The target was a bacterial antibiotic biosynthesis monooxygenase, possibly just one domain of the protein. Its site combined strands, helices and a long, largely hydrophobic loop.

Here is the target's sequence: MILEHAILPVVPGREAEFEAAFAEALTIISGMPGFVDLTLSRSIETPNAYLLLVHWERVEDHDPGFREAPEYGRWRELLHGHYEPFPVVEHFRQVASIGMSSEPAGADAREPADADGIHPTSAAATR

And here is the starting design, a helical minibinder of 63 residues: GLSPEEREEYEEAKPRFRRSMAWQKELGRVTAPVRYYSEAMRAAEGDPEAEAAVLKEFFRRGP

Modelled complex:
């Protein structure tokens, strides 16, 4: 599993417009081969800055996969005009994680599911 | 040579690219993509067609 990372500086005053465009863009990227999940977070300290985190099964699913797909044209049309300065993308390989999002593979293991009802099955995220 | 449309894109893209590189440097992000594009533009300096190709690649490969 590969993490795509970018800090997105949105033109000040266009944040609401950007968030609305991103909501539409989610339907595009969520259908792409190898897409796992996405988080868009807004900076508390710098309210026009956003953190984009996308998990892909393989780096090739993002580039060239998504980037050469017809759907990428609409993605660019929706989003790329909002950025100033234009951001740079990096990719990371996961080394360690601890999480609460998992689906039961069978009986409950020694996860803290009994305290908060969460099981260690993020099978979609770990394929 | 660049077509008139390509020349307009090139003239608009160069200052945008410079701001992007300067911003990454201010963030302390001297990463392989930042070095790649900075080096590619330096190697293309003085050749508008080569510079335009680098800029087109950079702005296409955004998030």
């Amino acid at each position: 599993m590969i993490l795509e990372h970018a800090i997105l500086p949105v033109v000040p005053g266009r944040e609401a417009e950007f968030e609305a465009a991103f909501a539409e863009a989610l339907t595009i990227i969520s259908g792409m081969p190898g897409f796992v999940d996405l988080t868009l977070s807004r900076s508390i300290e710098t309210p026009n800055a956003y953190l984009l985190l996308v998990h892909w099964e393989r780096v090739e699913d993002h580039d060239p996969g998504f980037r050469e797909a017809p759907e990428y044209g609409r993605w660019r049309e929706l989003l790329h005009g909002h950025y100033e300065p234009f951001p740079v993308v990096e990719h990371f390989r996961q080394v360690a994680s601890i999480g609460m999002s998992s689906e039961p593979a069978g009986a409950d293991a020694r996860e803290p599911a009994d305290a908060d009802g969460i099981h260690p099955t993020s099978a979609a995220a770990t394929r | 040579g660049l077509s008139p449309e390509e020349r307009e894109e090139y003239e608009e893209a160069k200052p945008r690219f410079r701001r992007s590189m300067a911003w990454q440097k201010e963030l302390g992000r001297v990463t392989a993509p930042v070095r790649y594009y900075s080096e590619a533009m330096r190697a293309a300096e003085g050749d508008p067609e080569a510079e335009a190709a680098v800029l087109k690649e950079f702005f296409r490969r955004g998030p």

That target loop, from Tyr83 to Val89, offered Phe86 and Val88 for packing, with the acidic Glu84 and Glu90 on either side in the sequence. The binder's three helices met this stretch, while its tail reached the target's Arg67 and Tyr72. Every structure and binding outcome that follows was computed; none was measured. Each mutant was compared with its parent, the best design up to that point.

## Mutant 1: R19K/F58L

Let's begin with a pair of substitutions. Arg19, in the binder's first helix, formed a salt bridge with the target's Glu84, and Phe58, in its third, lay against the target's Phe86 and Val88. Applied to this binder, R19K/F58L was predicted to be highly detrimental to binding. No reliable pose emerged. Shortening both side chains may have weakened both contacts, but this mutant could not separate their effects.

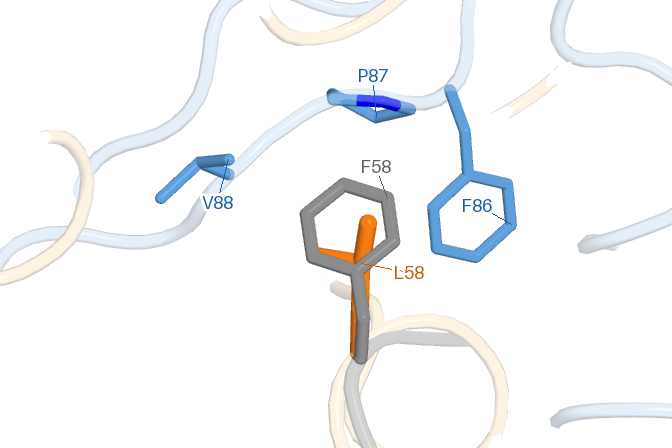
F58L beside target Phe86, Pro87 and Val88, with the old side chain gray, the new one orange and target residues blue. Each close-up shows one of several predicted models, with close polar atoms joined by dashes; the discussion ignores those that don't recur across predictions.

## Mutant 2: R19L/P33F

Here the binder's Arg19 became leucine, and its Pro33, which touched the target's Val88 from the second helix, became phenylalanine. What came back was a steep decline in predicted binding. The binder could not be placed with confidence. Leucine cannot form the salt bridge to Glu84, and the added ring may have crowded Val88; either could have contributed.

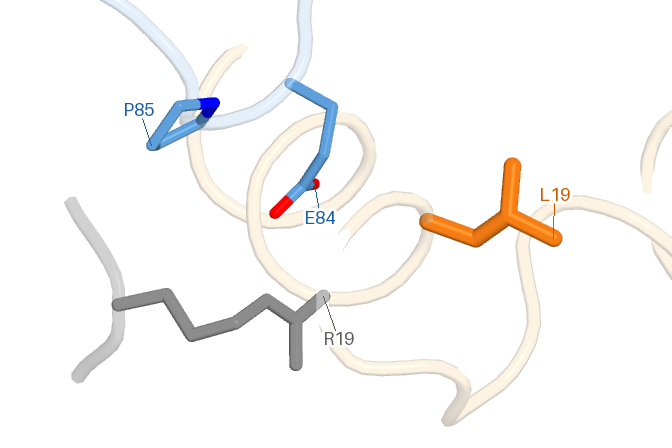
R19L near target Glu84 and Pro85, with the mutant laid onto the parent's pose.

## Mutant 3: S20N/R60M

The binder's Ser20 rested on the target's Phe86 and hydrogen-bonded to its backbone. Binder Arg60 bonded to the backbone of target Arg67 and also engaged Tyr72. According to the prediction, S20N/R60M bound far worse than the parent. The pose was uncertain, so we can only suspect that asparagine fitted poorly, or that methionine lost a hydrogen bond that needed arginine's side chain.

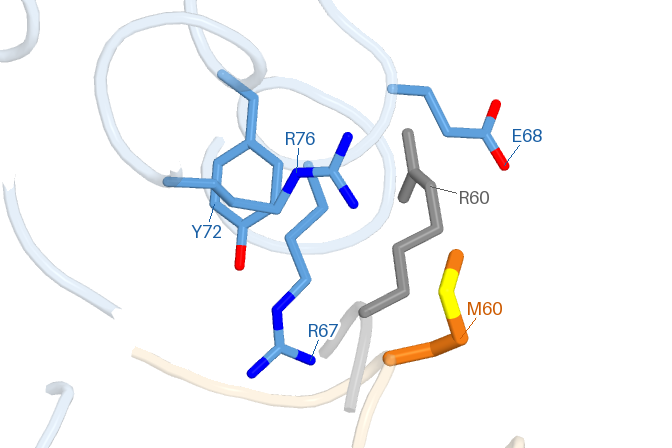
R60M among target Arg67, Glu68, Tyr72 and Arg76.

## Mutant 4: P63L

Now to the binder's last residue. Pro63 nestled among the target's Ala6, Leu8, Tyr83, Pro87 and Val89, its backbone hydrogen-bonding to His80 and Tyr83. Per the model, binding after P63L moved sharply downward from the parent's. There was no trustworthy pose to inspect, but leucine is hydrophobic too, which suggests that proline's compact shape or rigidity mattered.

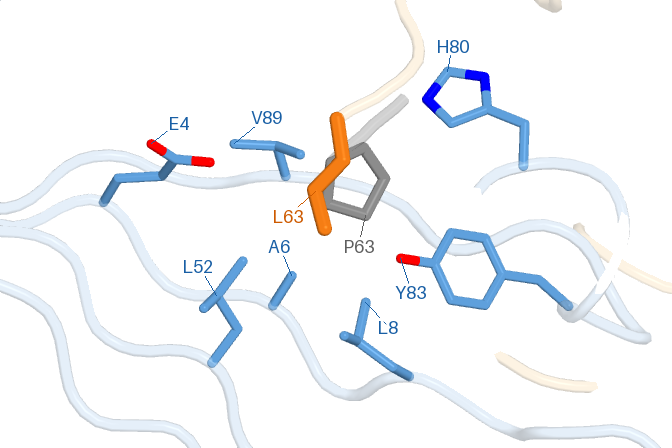
P63L surrounded by target residues including Ala6, Leu8, His80, Tyr83 and Val89.

## Mutant 5: S38A

Ser38, in the binder's second helix, had no lasting contact with the target. When S38A was introduced into the parent, predicted binding improved, and the substitution was carried forward. Alanine made no steady contact either, and binder Pro33 and Arg60 stopped packing against target Val88 and Tyr72, respectively. Those changes don't explain the gain. Alanine favors helices more than serine does, so it may have steadied the fold.

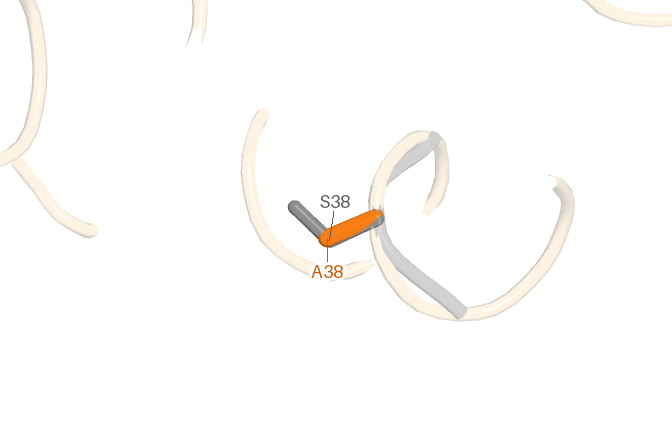
S38A, with no target residue close enough to draw.

## Mutant 6: E26A

Glu26, late in the binder's first helix, likewise had no regular partner on the target. E26A was predicted to be beneficial for binding, and it joined S38A in the parent. No new contact accounted for this. Perhaps alanine supported the helix, or perhaps removing a negative charge helped the binder approach an acidic part of the site.

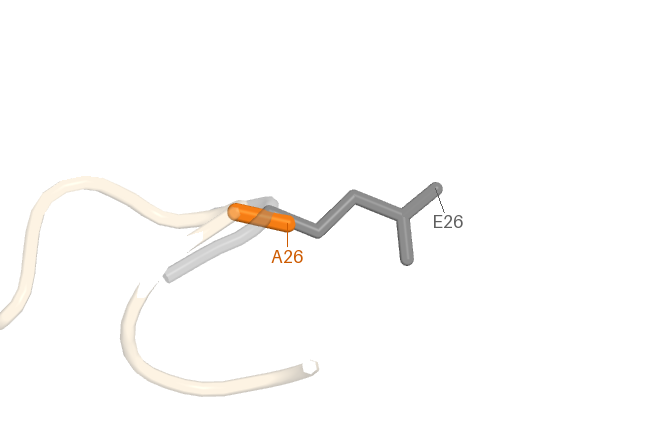
E26A, with no target residue within drawing range.

## Mutant 7: A38S

This substitution returned the binder's Ala38, still without a steady target contact, to serine. The result was a large decline in modelled binding, so alanine stayed. Serine again held no contact. Both directions of the swap thus favored alanine, probably through an effect within the binder itself.

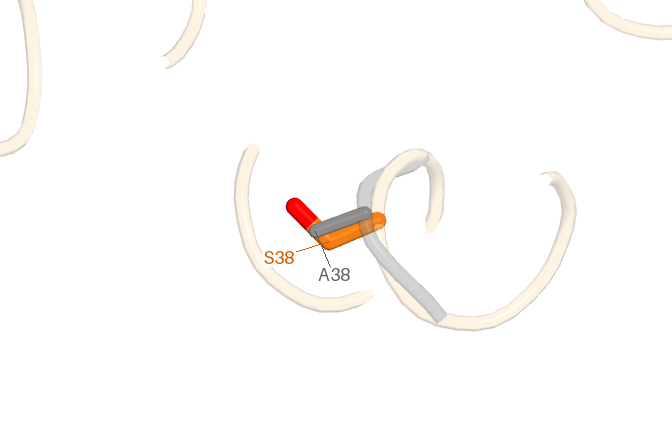
A38S, with no target residue near enough to show.

## Mutant 8: F58I

Recall that the binder's Phe58 lay against the target's Phe86 and Val88. According to the prediction, the F58I mutant bound much worse than the parent. Isoleucine only grazed Phe86, and although binder Tyr37 picked up contact with Val88, that apparently did not compensate. A broad aromatic ring probably spanned the two target residues in a way that a shorter, branched chain could not.

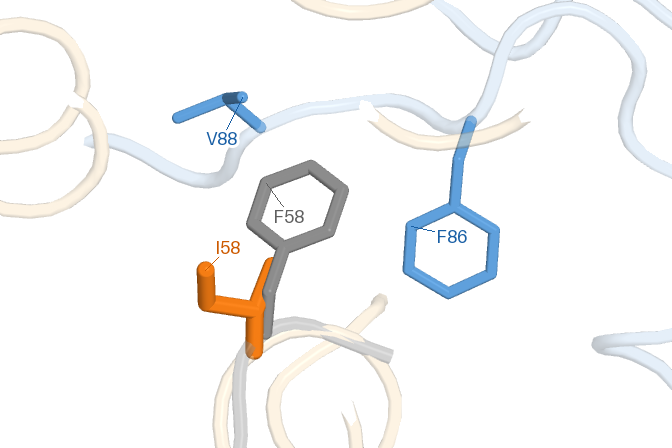
F58I beside target Phe86 and Val88.

## Mutant 9: R16P

Arg16, in the binder's first helix, just brushed the target's Phe86. After R16P, computed binding fell far below the parent's, and no dependable pose remained. So light a contact seems an unlikely cause. Proline lacks the backbone hydrogen that helical bonding needs, and it plausibly distorted a helix carrying several interface residues.

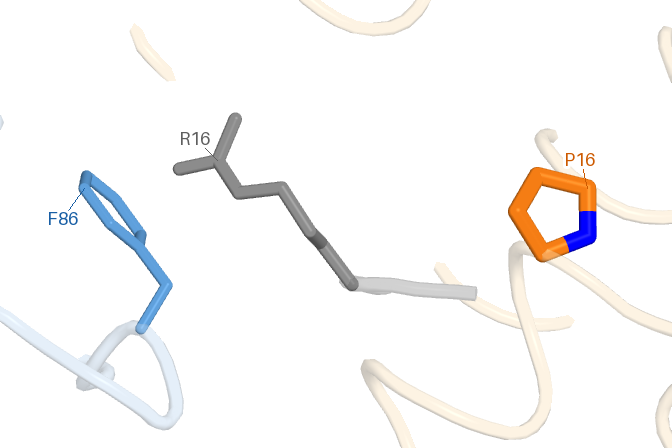
R16P near target Phe86, with the mutant laid onto the parent's pose.

## Mutant 10: R19K

Here the binder's Arg19, the partner of target Glu84, was changed on its own. When R19K was introduced into the parent, predicted binding weakened. Lysine kept the salt bridge and lay against target Glu84 and Pro85, while binder Thr31 lost its hydrogen bond to target Glu90. Positive charge alone was apparently insufficient; arginine's longer reach and forked tip may have positioned the binder better.

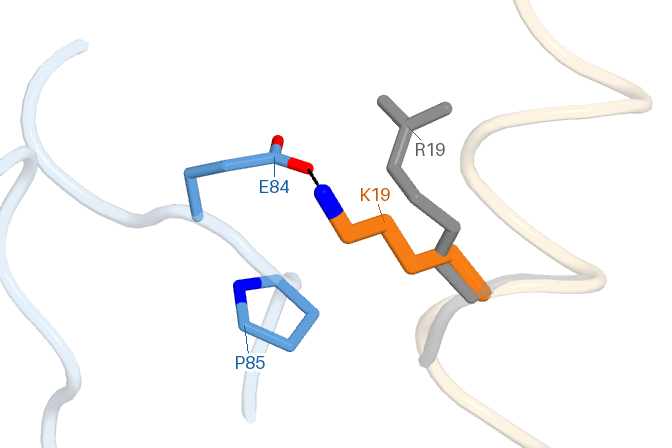
R19K beside target Glu84 and Pro85.

## Mutant 11: W23L

In this parent, Trp23 of the binder's first helix covered the target's Ile7, Pro9, Pro85 and Pro87. Applied here, W23L was predicted to be detrimental to binding. Leucine retained only Pro85. The likely reason is size: tryptophan's flat double ring could reach both the strand and the loop of the target, whereas leucine reached just the loop.

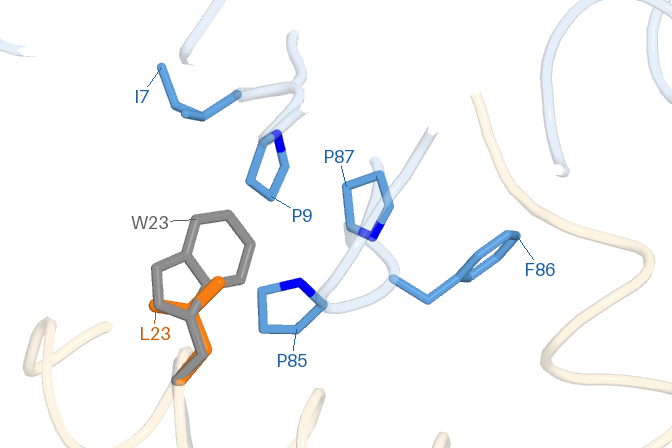
W23L with target Ile7, Pro9, Pro85, Phe86 and Pro87.

## Mutant 12: R18E/V30E

Neither Arg18, in the binder's first helix, nor Val30, in the following loop, touched the target consistently. Introducing R18E/V30E gave an improvement in predicted binding, and both substitutions were carried forward. Neither glutamate found a steady partner, so the contacts offer no explanation. A shift in the binder's surface charge may have helped, but we cannot credit either substitution alone.

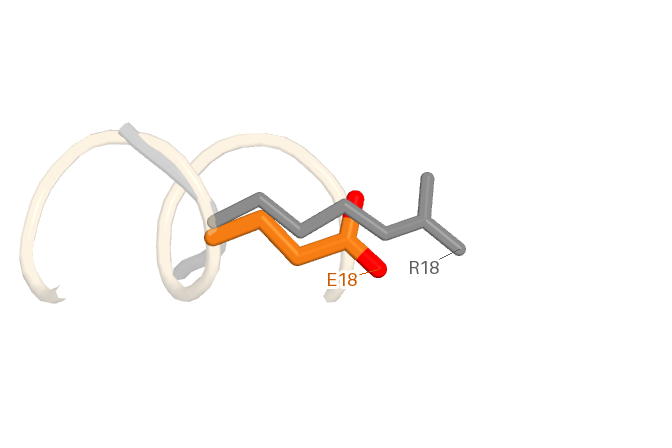
R18E, with no target residue close enough to appear.

## Mutant 13: R29Y

Arg29, in that same binder loop, formed a salt bridge with the target's Glu90. The prediction had R29Y binding far worse than the parent. Tyrosine made only glancing contact with Glu90. Being uncharged, it could not replace the ion pair, which probably secured this end of the interface.

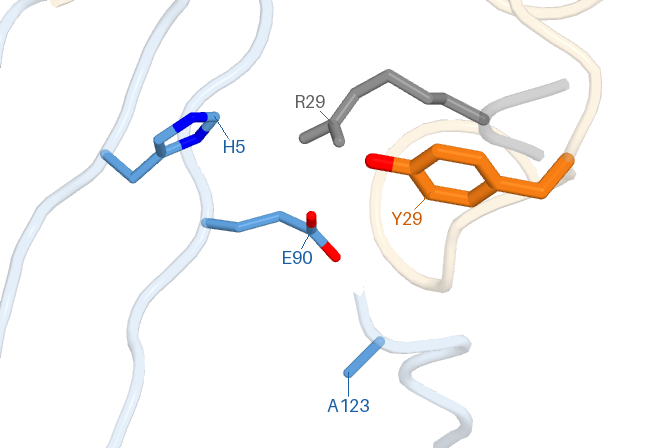
R29Y with target His5, Glu90 and Ala123.

## Mutant 14: W23I

Back to the binder's Trp23, spread over the target's Ile7, Pro9, Pro85 and Pro87. Per the model, binding after W23I moved a long way downward. Isoleucine, like leucine, kept only Pro85. Elsewhere, binder Arg16 gained hydrogen bonds to the backbone of target His80 and Tyr83, and binder Pro33 met Val88 again, but binder Arg60 lost the packing it had in this parent against target Tyr72 and Arg76. The new contacts seemingly could not make up for the missing ring.

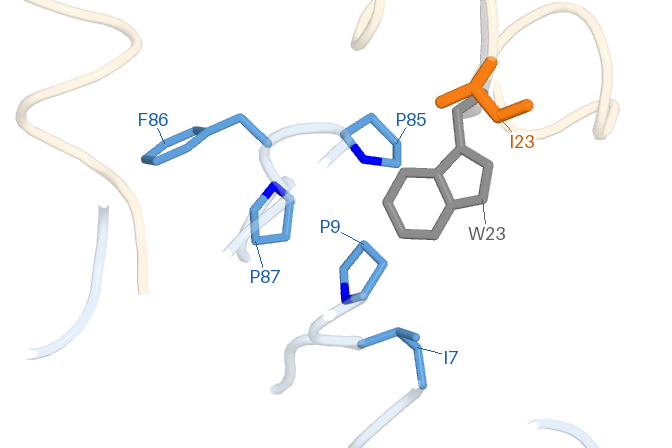
W23I with target Ile7, Pro9, Pro85, Phe86 and Pro87.

## Mutant 15: E11L

Glu11 sat in the binder's first helix without a persistent target contact. When E11L was introduced, predicted binding was left essentially unchanged, and the parent was retained. Leucine found no steady partner either. Both residues suit a helix, which may be why the swap was tolerated.

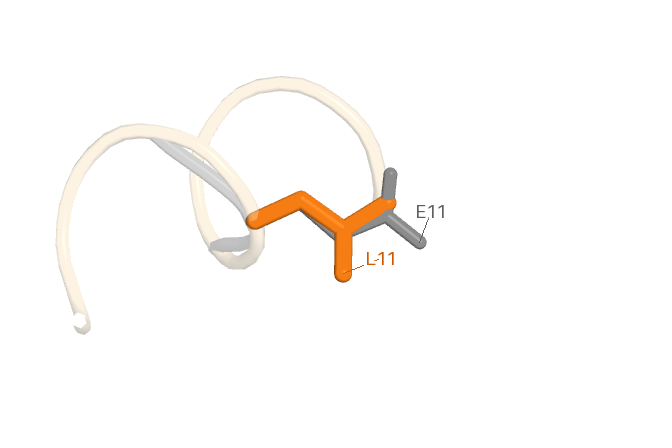
E11L, with the parent laid onto the mutant's pose and no target residue close enough to draw.

## Mutant 16: P63V

The binder's Pro63 still sat in its hydrophobic pocket, its backbone bonded to the target's His80 and Tyr83. P63V was predicted to be strongly detrimental to binding. Valine kept the packing with target Ala6, Leu8, Pro87 and Val89 but lost Tyr83 entirely, and its backbone now bonded to Trp75 and His80. Binder Gly62 gained a backbone hydrogen bond to target Arg67, while binder Trp23 slipped off Pro87 and binder Arg60 stopped packing against Tyr72 and Arg76. As leucine had suggested, proline's ring probably both fitted the pocket and set the tail's shape.

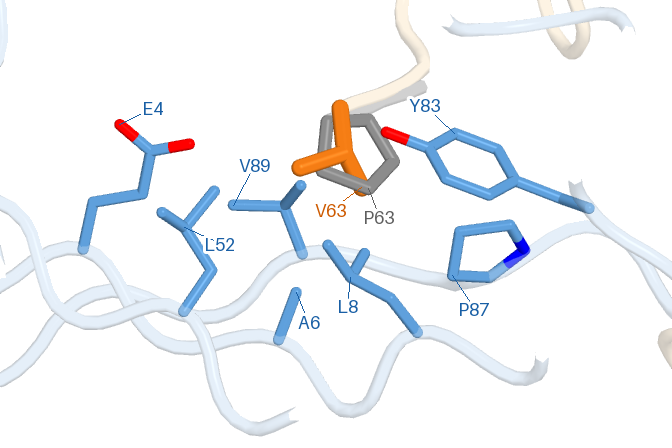
P63V among target residues including Ala6, Leu8, Tyr83, Pro87 and Val89.

## What the predictions favored

The best design was mutant 12, which carried R18E/E26A/V30E/S38A. It had a confidently modelled interface and was predicted to bind far better than the starting design.

Here is its sequence: GLSPEEREEYEEAKPRFERSMAWQKALGRETAPVRYYAEAMRAAEGDPEAEAAVLKEFFRRGP

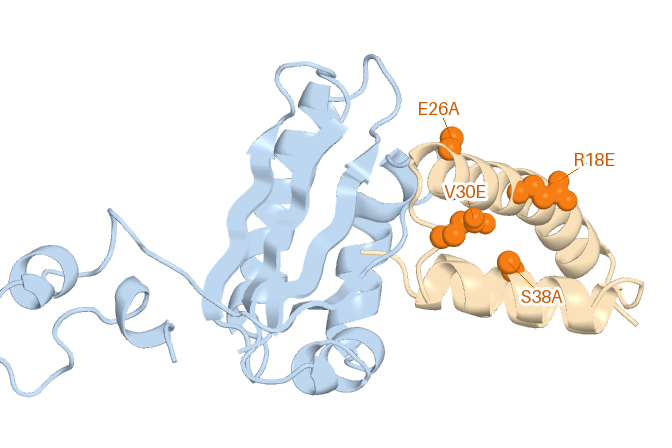
The final complex, with the target pale blue, the binder pale orange and side chains that differ from the start as orange spheres.

So what did this target want? The predictions favored large aromatic side chains on its hydrophobic surface: binder Trp23 across target Ile7, Pro9, Pro85 and Pro87, and binder Phe58 across Phe86 and Val88. They favored arginines at binder positions 19 and 29, facing Glu84 and Glu90, and a terminal proline in the pocket by target Tyr83. The binder's Ser20 and Arg60 supplied hydrogen bonds to the target's backbone, though they were only tested together. Other contacts, including binder Phe59 with Phe86 and binder Arg61 with Asp63, went untested.

The predictions argued against trading those aromatics for smaller aliphatic chains, replacing Arg29 with tyrosine or Arg19 even with lysine, swapping out the terminal proline, or putting proline in the middle of the first helix. All the gains came from positions without steady target contact: alanines at helical positions 26 and 38, and glutamates introduced together at 18 and 30. The favored approach was to keep the contacting side chains and tune the scaffold that held them.